How can a small protein grip a surface that mixes greasy and charged side chains? The site here, on small ribosomal subunit protein bS6 from Candidatus Lambdaproteobacteria, spans strands, loops and helices, where a binder must cover nonpolar groups without stranding polar ones. All structures and outcomes below are computed, not measured in an assay.

Target: MVTREYELMVVADGRMTAEENEVVLKRHREVIKKNGGKILSEVDWGRRKLSYSINKRSHGIYSILYLEANGAVLTETQKQLGYDEQILKFFVVQVDSAKKAKADFEALKAEPTKHSKLMTDIVGA

Starting minibinder: GRFHIMRNKGIIDVMVYDLPEDTEEELREMADRIAKELKDEEDEVYVDVLDYKGILKDIMREAFEKYGLKVEIEDVSDPYNNFYHFRLLR

Predicted structure:
Amino acid sequence: MVTREYELMVVADGRMTAEENEVVLKRHREVIKKNGGKILSEVDWGRRKLSYSINKRSHGIYSILYLEANGAVLTETQKQLGYDEQILKFFVVQVDSAKKAKADFEALKAEPTKHSKLMTDIVGA
Amino acid sequence: GRFHIMRNKGIIDVMVYDLPEDTEEELREMADRIAKELKDEEDEVYVDVLDYKGILKDIMREAFEKYGLKVEIEDVSDPYNNFYHFRLLR
């Protein structure tokens, strides 16, 4: 079976504490590993407002996992994420290089936003 | 750029963001592909736009408008993320 690299974005219940979120993520990391996948790296994107309420949750905790998996691993991972009531939604896309994809996303997170730059300019004046 | 489409129970979720090396032309091509795929959808469509370069928000809005789609846009940015929620209107 052919392994490929993926960017998996997981949105968890925003009412959870950081400790509770880690327990949930650990469970899913174990699903990936037990089925022969490999977690290459992770990014914590943080707690963010949702576009629409999901089961009365207005916020989600966004985590991005970069993984190496074959189709069977990916199918089982998505199945278990779908069954988990603490997972509000998830997105997966194949990437050419998980290392590059992580670096690209980290670069986005590190740059000042247009909103942030505007606020800084006002204060500094 | 990179985008993800997820379909669930009458809702279509899209996450789209630009990359540091993207050209404006590449972003317009990506936005056109997304708008074209969504133009005939009857489900509720939500598009989350993470706009690193400062032009993706307008590029996405223009692409939807090109296909006759009206959008409601909410700015949910924080100090390090220009982030927008689009909701497609019927």
């Amino acid at each position: 079976m052919v392994t490929r690299e993926y960017e998996l974005m997981v949105v968890a219940d925003g009412r959870m504490t950081a400790e509770e979120n880690e327990v949930v993520l650990k469970r899913h990391r174990e699903v990936i590993k037990k089925n022969g996948g490999k977690i290459l790296s992770e990014v914590d994107w943080g707690r963010r407002k949702l576009s629409y309420s999901i089961n009365k949750r207005s916020h989600g905790i966004y985590s991005i996992l970069y993984l190496e998996a074959n189709g069977a691993v990916l199918t089982e991972t998505q199945k278990q994420l779908g069954y988990d009531e603490q997972i509000l939604k998830f997105f997966v896309v194949q990437v050419d290089s998980a290392k590059k994809a992580k670096a690209d996303f980290e670069a986005l997170k590190a740059e000042p936003t247009k909103h942030s730059k505007l606020m800084t300019d006002i204060v500094g004046a | 750029g990179r985008f993800h489409i997820m379909r669930n129970k009458g809702i279509i979720d899209v996450m789209v963001y630009d990359l540091p090396e993207d050209t404006e032309e590449e972003l317009r091509e990506m936005a056109d592909r997304i708008a074209k795929e969504l133009k005939d959808e009857e489900d509720e469509v939500y598009v989350d736009v993470l706009d690193y370069k400062g032009i993706l928000k307008d590029i996405m809005r223009e692409a939807f408008e090109k296909y006759g789609l009206k959008v409601e846009i909410e700015d949910v940015s924080d100090p390090y993320n220009n982030f927008y929620h689009f909701r497609l209107l019927r």

Mutations are always in the binder. Each mutant is built from and compared with the template, the best design so far.

## Mutant 1

Problem: What does I11S+D78N do?

Solution: It underperforms badly in silico. In the template, Ile11 packs against target Tyr52, and Asp78 forms a salt bridge with target Arg48. Serine offers less nonpolar surface and asparagine has no charge, so either could be responsible. The mutant cannot be placed reliably on the target.

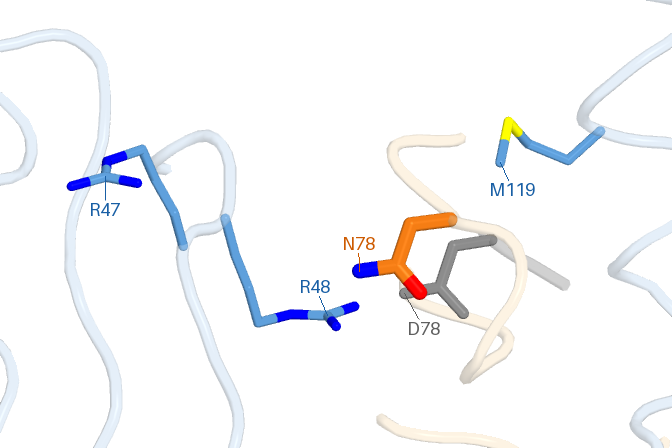
D78N with target Arg47, Arg48 and Met119; the old side chain is gray, the new one orange and the target's residues blue. In every panel, a dashed line is a polar contact in that particular model; some don't hold up in repeat predictions, and the text doesn't count them.

## Mutant 2

Problem: How does Y17A+Y52K+P79S fare?

Solution: It is predicted to be damaging. Binder Tyr17 hydrogen-bonds to target Glu7 and lies against Phe105, neither of which alanine is likely to reach. Binder Tyr52 touches target Leu108, and Pro79 makes a backbone hydrogen bond with target Thr113. The new pose is too uncertain to apportion blame.

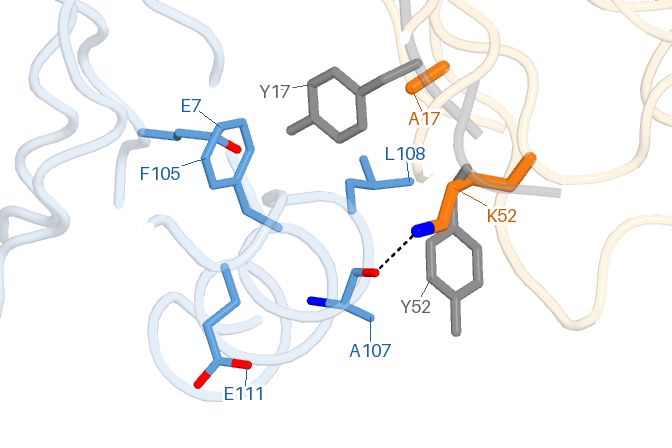
Y52K and Y17A with target Glu7, Phe105 and Leu108.

## Mutant 3

Problem: What follows from I11F+E21K+P79V?

Solution: Heavy damage is predicted, with no dependable pose. Phenylalanine may crowd target Tyr52, lysine reverses the charge that paired Glu21 with target Lys100, and valine may loosen the loop beside target Thr113.

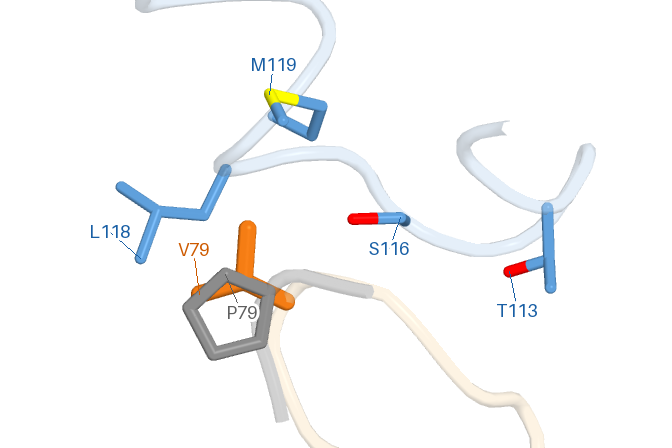
P79V with target Thr113, Ser116, Leu118 and Met119.

## Mutant 4

Problem: How do the loop mutations D18A+N81S compare?

Solution: This mutant outperforms in silico and becomes the template. Asp18 only grazed target Leu108, and alanine makes no lasting contact. Asn81 hydrogen-bonded to target Trp45, whereas Ser81 bonds to Arg48. Binder Asp75 and Tyr84 also gain polar links to target Lys114, suggesting that the region settles into a better fit, though either mutation could be the cause.

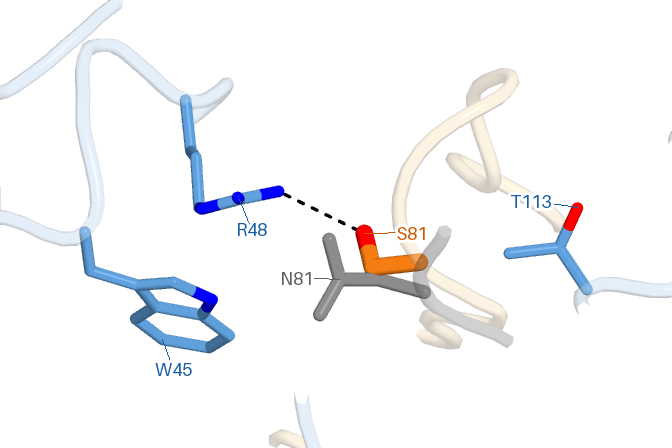
N81S with target Trp45, Arg48 and Thr113.

## Mutant 5

Problem: What is the effect of E21Q+Y46L?

Solution: It underperforms in silico. Position 21 now hardly meets the target with either side chain. Tyr46, on the binder's third strand, covers target Ser51 and Tyr52, but leucine reaches only Tyr52. A broad ring may suit this loop better.

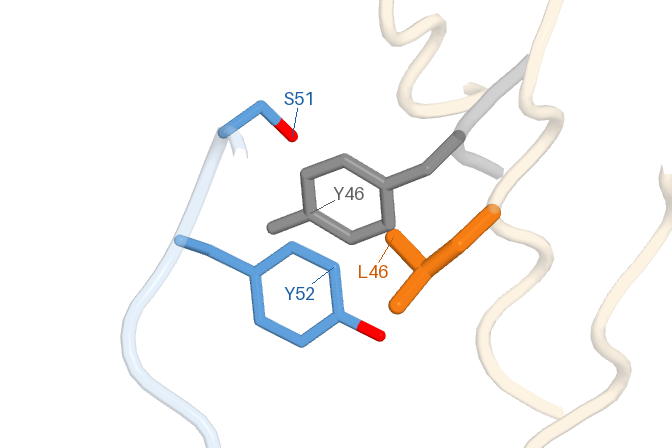
Y46L with target Ser51 and Tyr52.

## Mutant 6

Problem: What happens with H4M+Y52Q?

Solution: The pair is predicted to be advantageous and is carried forward. On the first strand, Met4 gives up histidine's hydrogen bond to target Glu7 but adds Met9 to its packing against Phe91, Val92 and Val93. A flexible, nonpolar chain plausibly suits that patch. Gln52 still touches target Leu108 and Glu111, trading tyrosine's hydrogen bond with Glu111 for one to the Leu108 backbone. Either change may contribute.

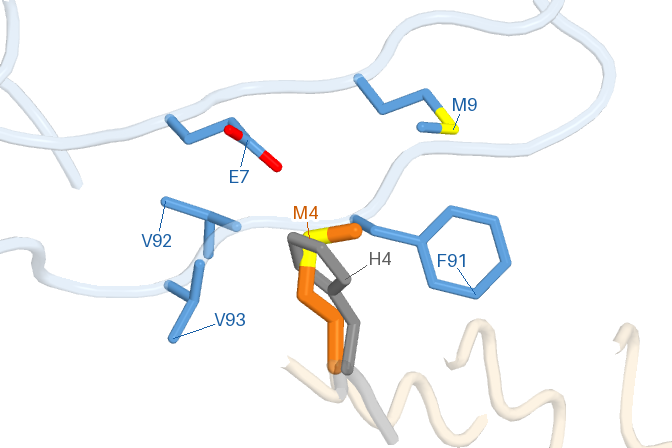
H4M with target Glu7, Met9, Phe91, Val92 and Val93.

## Mutant 7

Problem: How does Y17F+E21F perform?

Solution: It is predicted to be damaging. Phe17 still rests on target Phe105 and Leu108 but lacks the hydroxyl that bonded to Glu7. Position 21 stays clear of the target, so that bond is a likely cost, along with Gln52's lost bond to the target backbone.

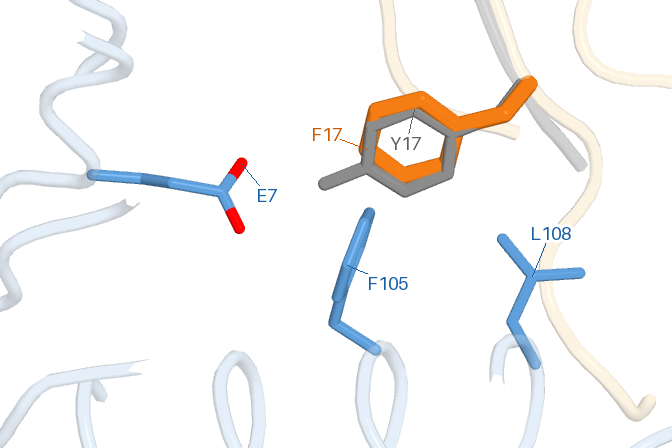
Y17F with target Glu7, Phe105 and Leu108.

## Mutant 8

Problem: What do the strand mutations R2N+M15I do?

Solution: In silico, they underperform. Arg2 forms a salt bridge with target Glu7 and leans on Val93, while the shorter, neutral asparagine scarcely reaches either. Ile15 retains methionine's contacts with target Met9, Trp45 and Phe91. Suspicion therefore falls on position 2, although binder Asp48 also loses its salt bridge with target Lys89.

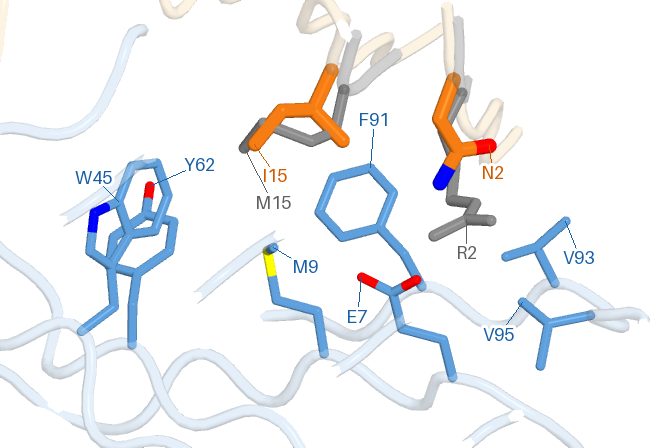
M15I and R2N with target Glu7, Met9, Trp45, Phe91 and Val93.

## Mutant 9

Problem: What comes of F3I+L19A?

Solution: The prediction is damaging. Position 3 only brushes target Val93 in either form. Leu19 packs against Asp104 on a target helix, and alanine nearly loses touch. Binder Glu21 also comes near Asp104, so repulsion may compound the lost packing.

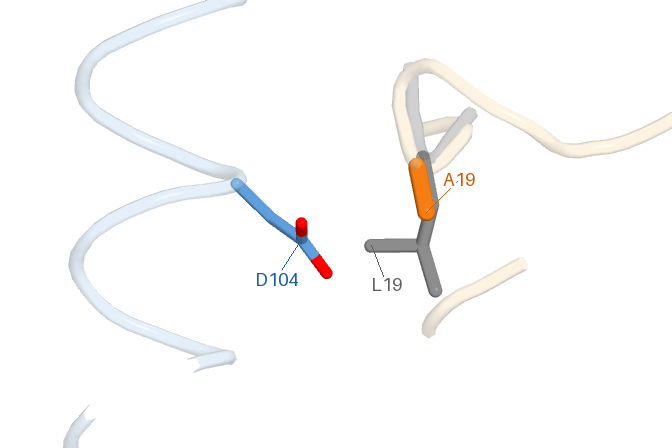
L19A with target Asp104.

## Mutant 10

Problem: How does L19F+Y84W compare?

Solution: It underperforms in silico. Phe19 adds target Leu108 to the Asp104 contact, but binder Pro20 loses touch with Asp104 and Glu21 again approaches its like charge. Trp84 drops tyrosine's hydrogen bond to target Lys114, and binder Ser77 loses its own. These losses apparently outweigh the added packing.

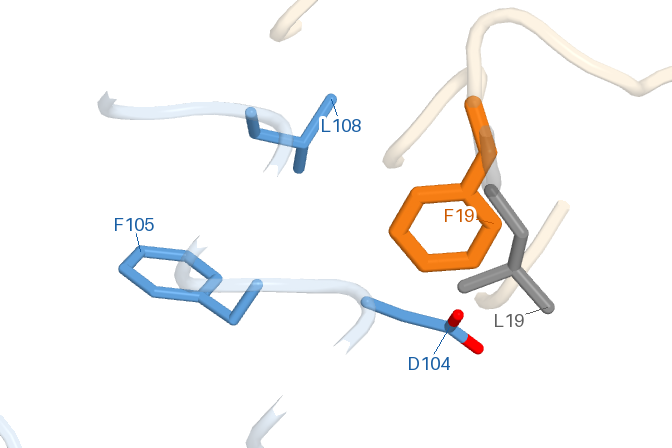
L19F with target Asp104, Phe105 and Leu108.

## Mutant 11

Problem: What does Y17F+K53E do?

Solution: Damage is predicted. Phe17 loses both the bond to target Glu7 and the packing on Phe105. Lys53 only skimmed target Glu111, and glutamate makes no stable contact. Binder Ser77 and Tyr84 also release target Lys114. A second setback with Y17F suggests that the hydroxyl matters, though it is never removed alone.

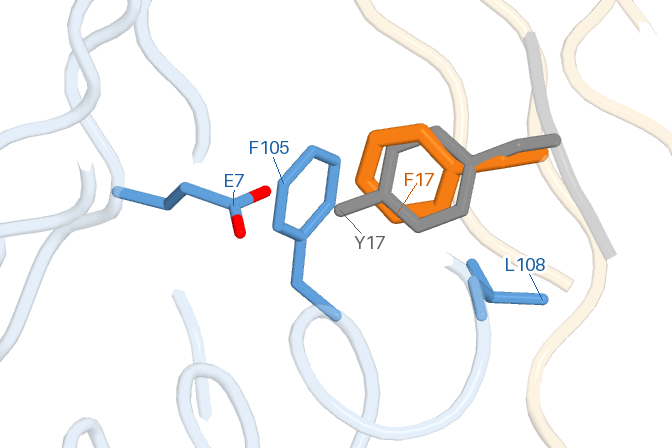
Y17F with target Glu7, Phe105 and Leu108.

## Mutant 12

Problem: How does S77G+Y84N fare?

Solution: This mutant underperforms in silico. Both original side chains hydrogen-bond to target Lys114, and neither replacement holds on to the target. The salt bridges from binder Asp75 to Lys114 and from Asp78 to target Arg48 also vanish, suggesting that this polar network works as a unit.

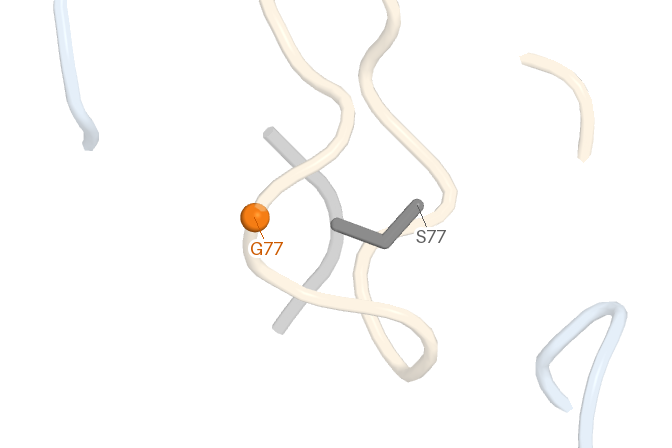
S77G, with the old binder laid onto the new pose and no target residue near enough to draw.

## Mutant 13

Problem: What results from D48Q+S81D?

Solution: The pair is predicted to be damaging. Binder Asp48 has a salt bridge with target Lys89 and a hydrogen bond to Ser51; glutamine merely touches Ser51 and bonds to Tyr62 instead. Asp81 gains a salt bridge with target Arg48 and a bond to Trp45. These apparently cannot offset the losses, which include hydrogen bonds from binder Gln52 and Tyr84.

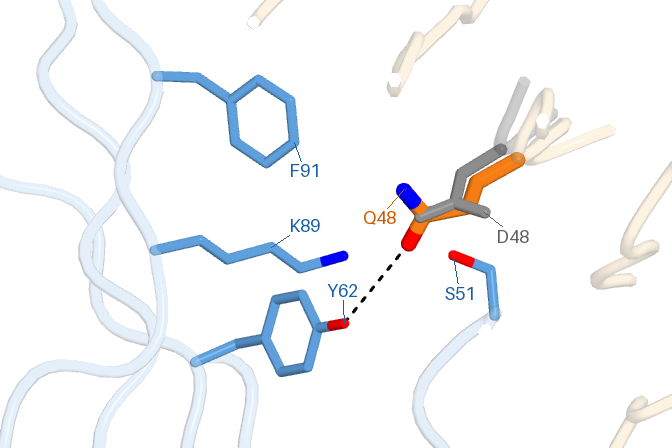
D48Q with target Ser51, Tyr62, Lys89 and Phe91.

## Mutant 14

Problem: What is the effect of D43L+K53R+Y80E?

Solution: It outperforms in silico and becomes the template. Neither Leu43 nor Arg53 keeps a contact with the target. Tyr80 made only glancing contact with target Lys109 and Thr113, whereas Glu80 joins Asp78 in pairing with target Arg48. This salt bridge is the likeliest explanation, although no mutant isolates it.

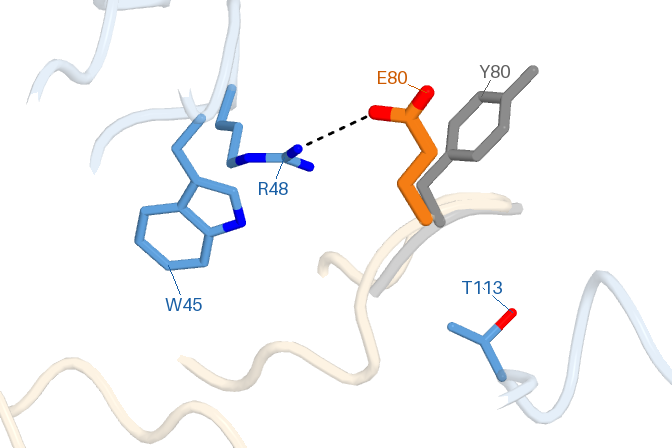
Y80E with target Trp45, Arg48 and Thr113.

## Mutant 15

Problem: What happens with E21N+H85K?

Solution: It is predicted to be tolerated, and the template stays. Position 21 remains out of contact. His85, on the fifth strand, hydrogen-bonds to the backbone of target Lys49 and Leu50 and packs along that stretch. Lysine keeps only a contact with target Ser51 and sits near the like charge of Lys89. The contacts do not explain why this costs so little.

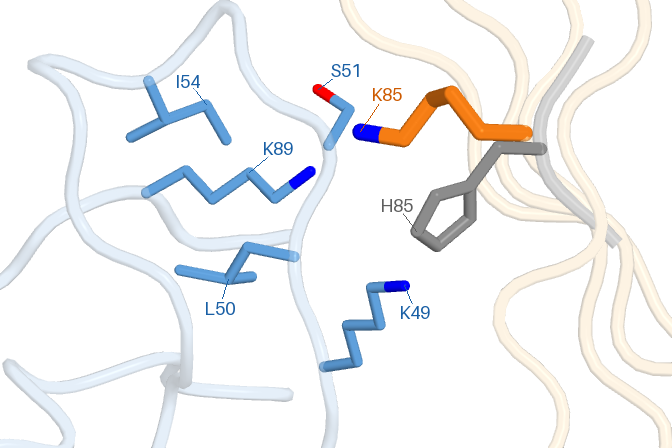
H85K with target Lys49, Leu50, Ser51 and Lys89.

## Mutant 16

Problem: How does M4F+Q52V perform?

Solution: It is predicted to be severely damaging. Phe4 keeps target Phe91, Val92 and Val93 and also presses on Glu7, while binder Met6 loses Val92. Val52 still touches target Leu108 and Glu111 but cannot make glutamine's hydrogen bond. A rigid ring beside a charge and a missing bond may both hurt, though these modest changes do not fully explain so large a drop.

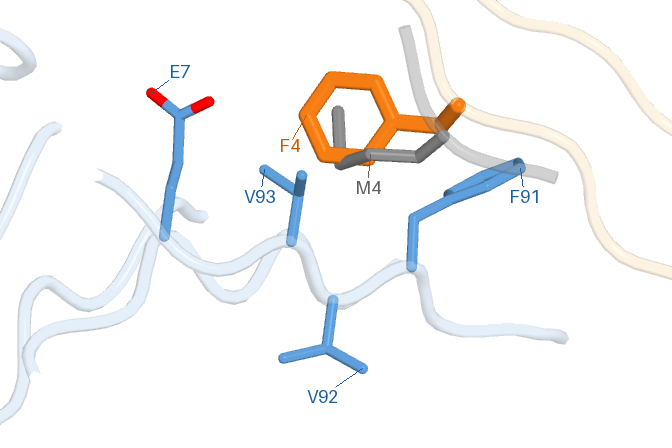
M4F with target Glu7, Phe91, Val92 and Val93.

## What the target wants

The best design is mutant 14, which carries H4M+D18A+D43L+Y52Q+K53R+Y80E+N81S and far outperforms the starting design in silico.

Final minibinder: GRFMIMRNKGIIDVMVYALPEDTEEELREMADRIAKELKDEELEVYVDVLDQRGILKDIMREAFEKYGLKVEIEDVSDPESNFYHFRLLR

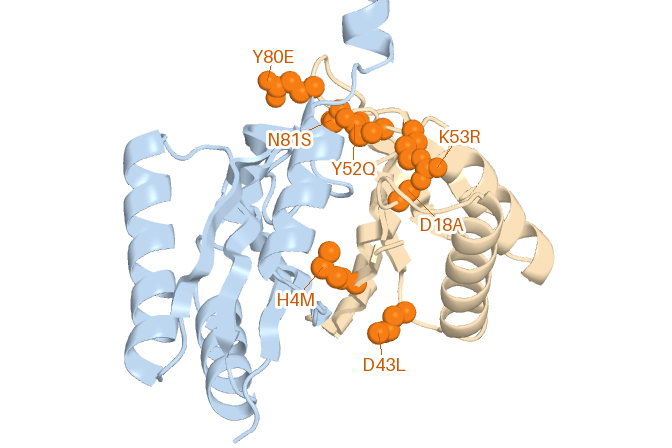
The final complex, with the target pale blue, the binder pale orange and side chains that differ from the start as orange spheres.

Because mutations came in groups, preferences at single positions are inferences. The predictions favor flexible nonpolar side chains over the target strand around Phe91, supplied by binder Met4, Met6 and Met15. They also favor binder Ile11 and Tyr46 against target Tyr52, and a leucine at binder position 19 against the target helix.

Around this packing, they favor matched polar partners: binder Arg2 and Tyr17 for target Glu7, Asp13 and Asp48 for target Lys89, and Gln52 for the backbone of target Leu108. Target Arg48 suits acids at binder positions 78 and 80 with serine at 81, while target Lys114 suits binder Asp75 and Tyr84. Binder position 85 appears more forgiving.

The predictions disfavor stripping the hydroxyl from binder position 17 or 84, neutralizing 2, 48 or 78, and combining a ring at 4 with a nonpolar residue at 52. Extra bulk or a new salt bridge is not expected to help when established polar contacts are lost in exchange.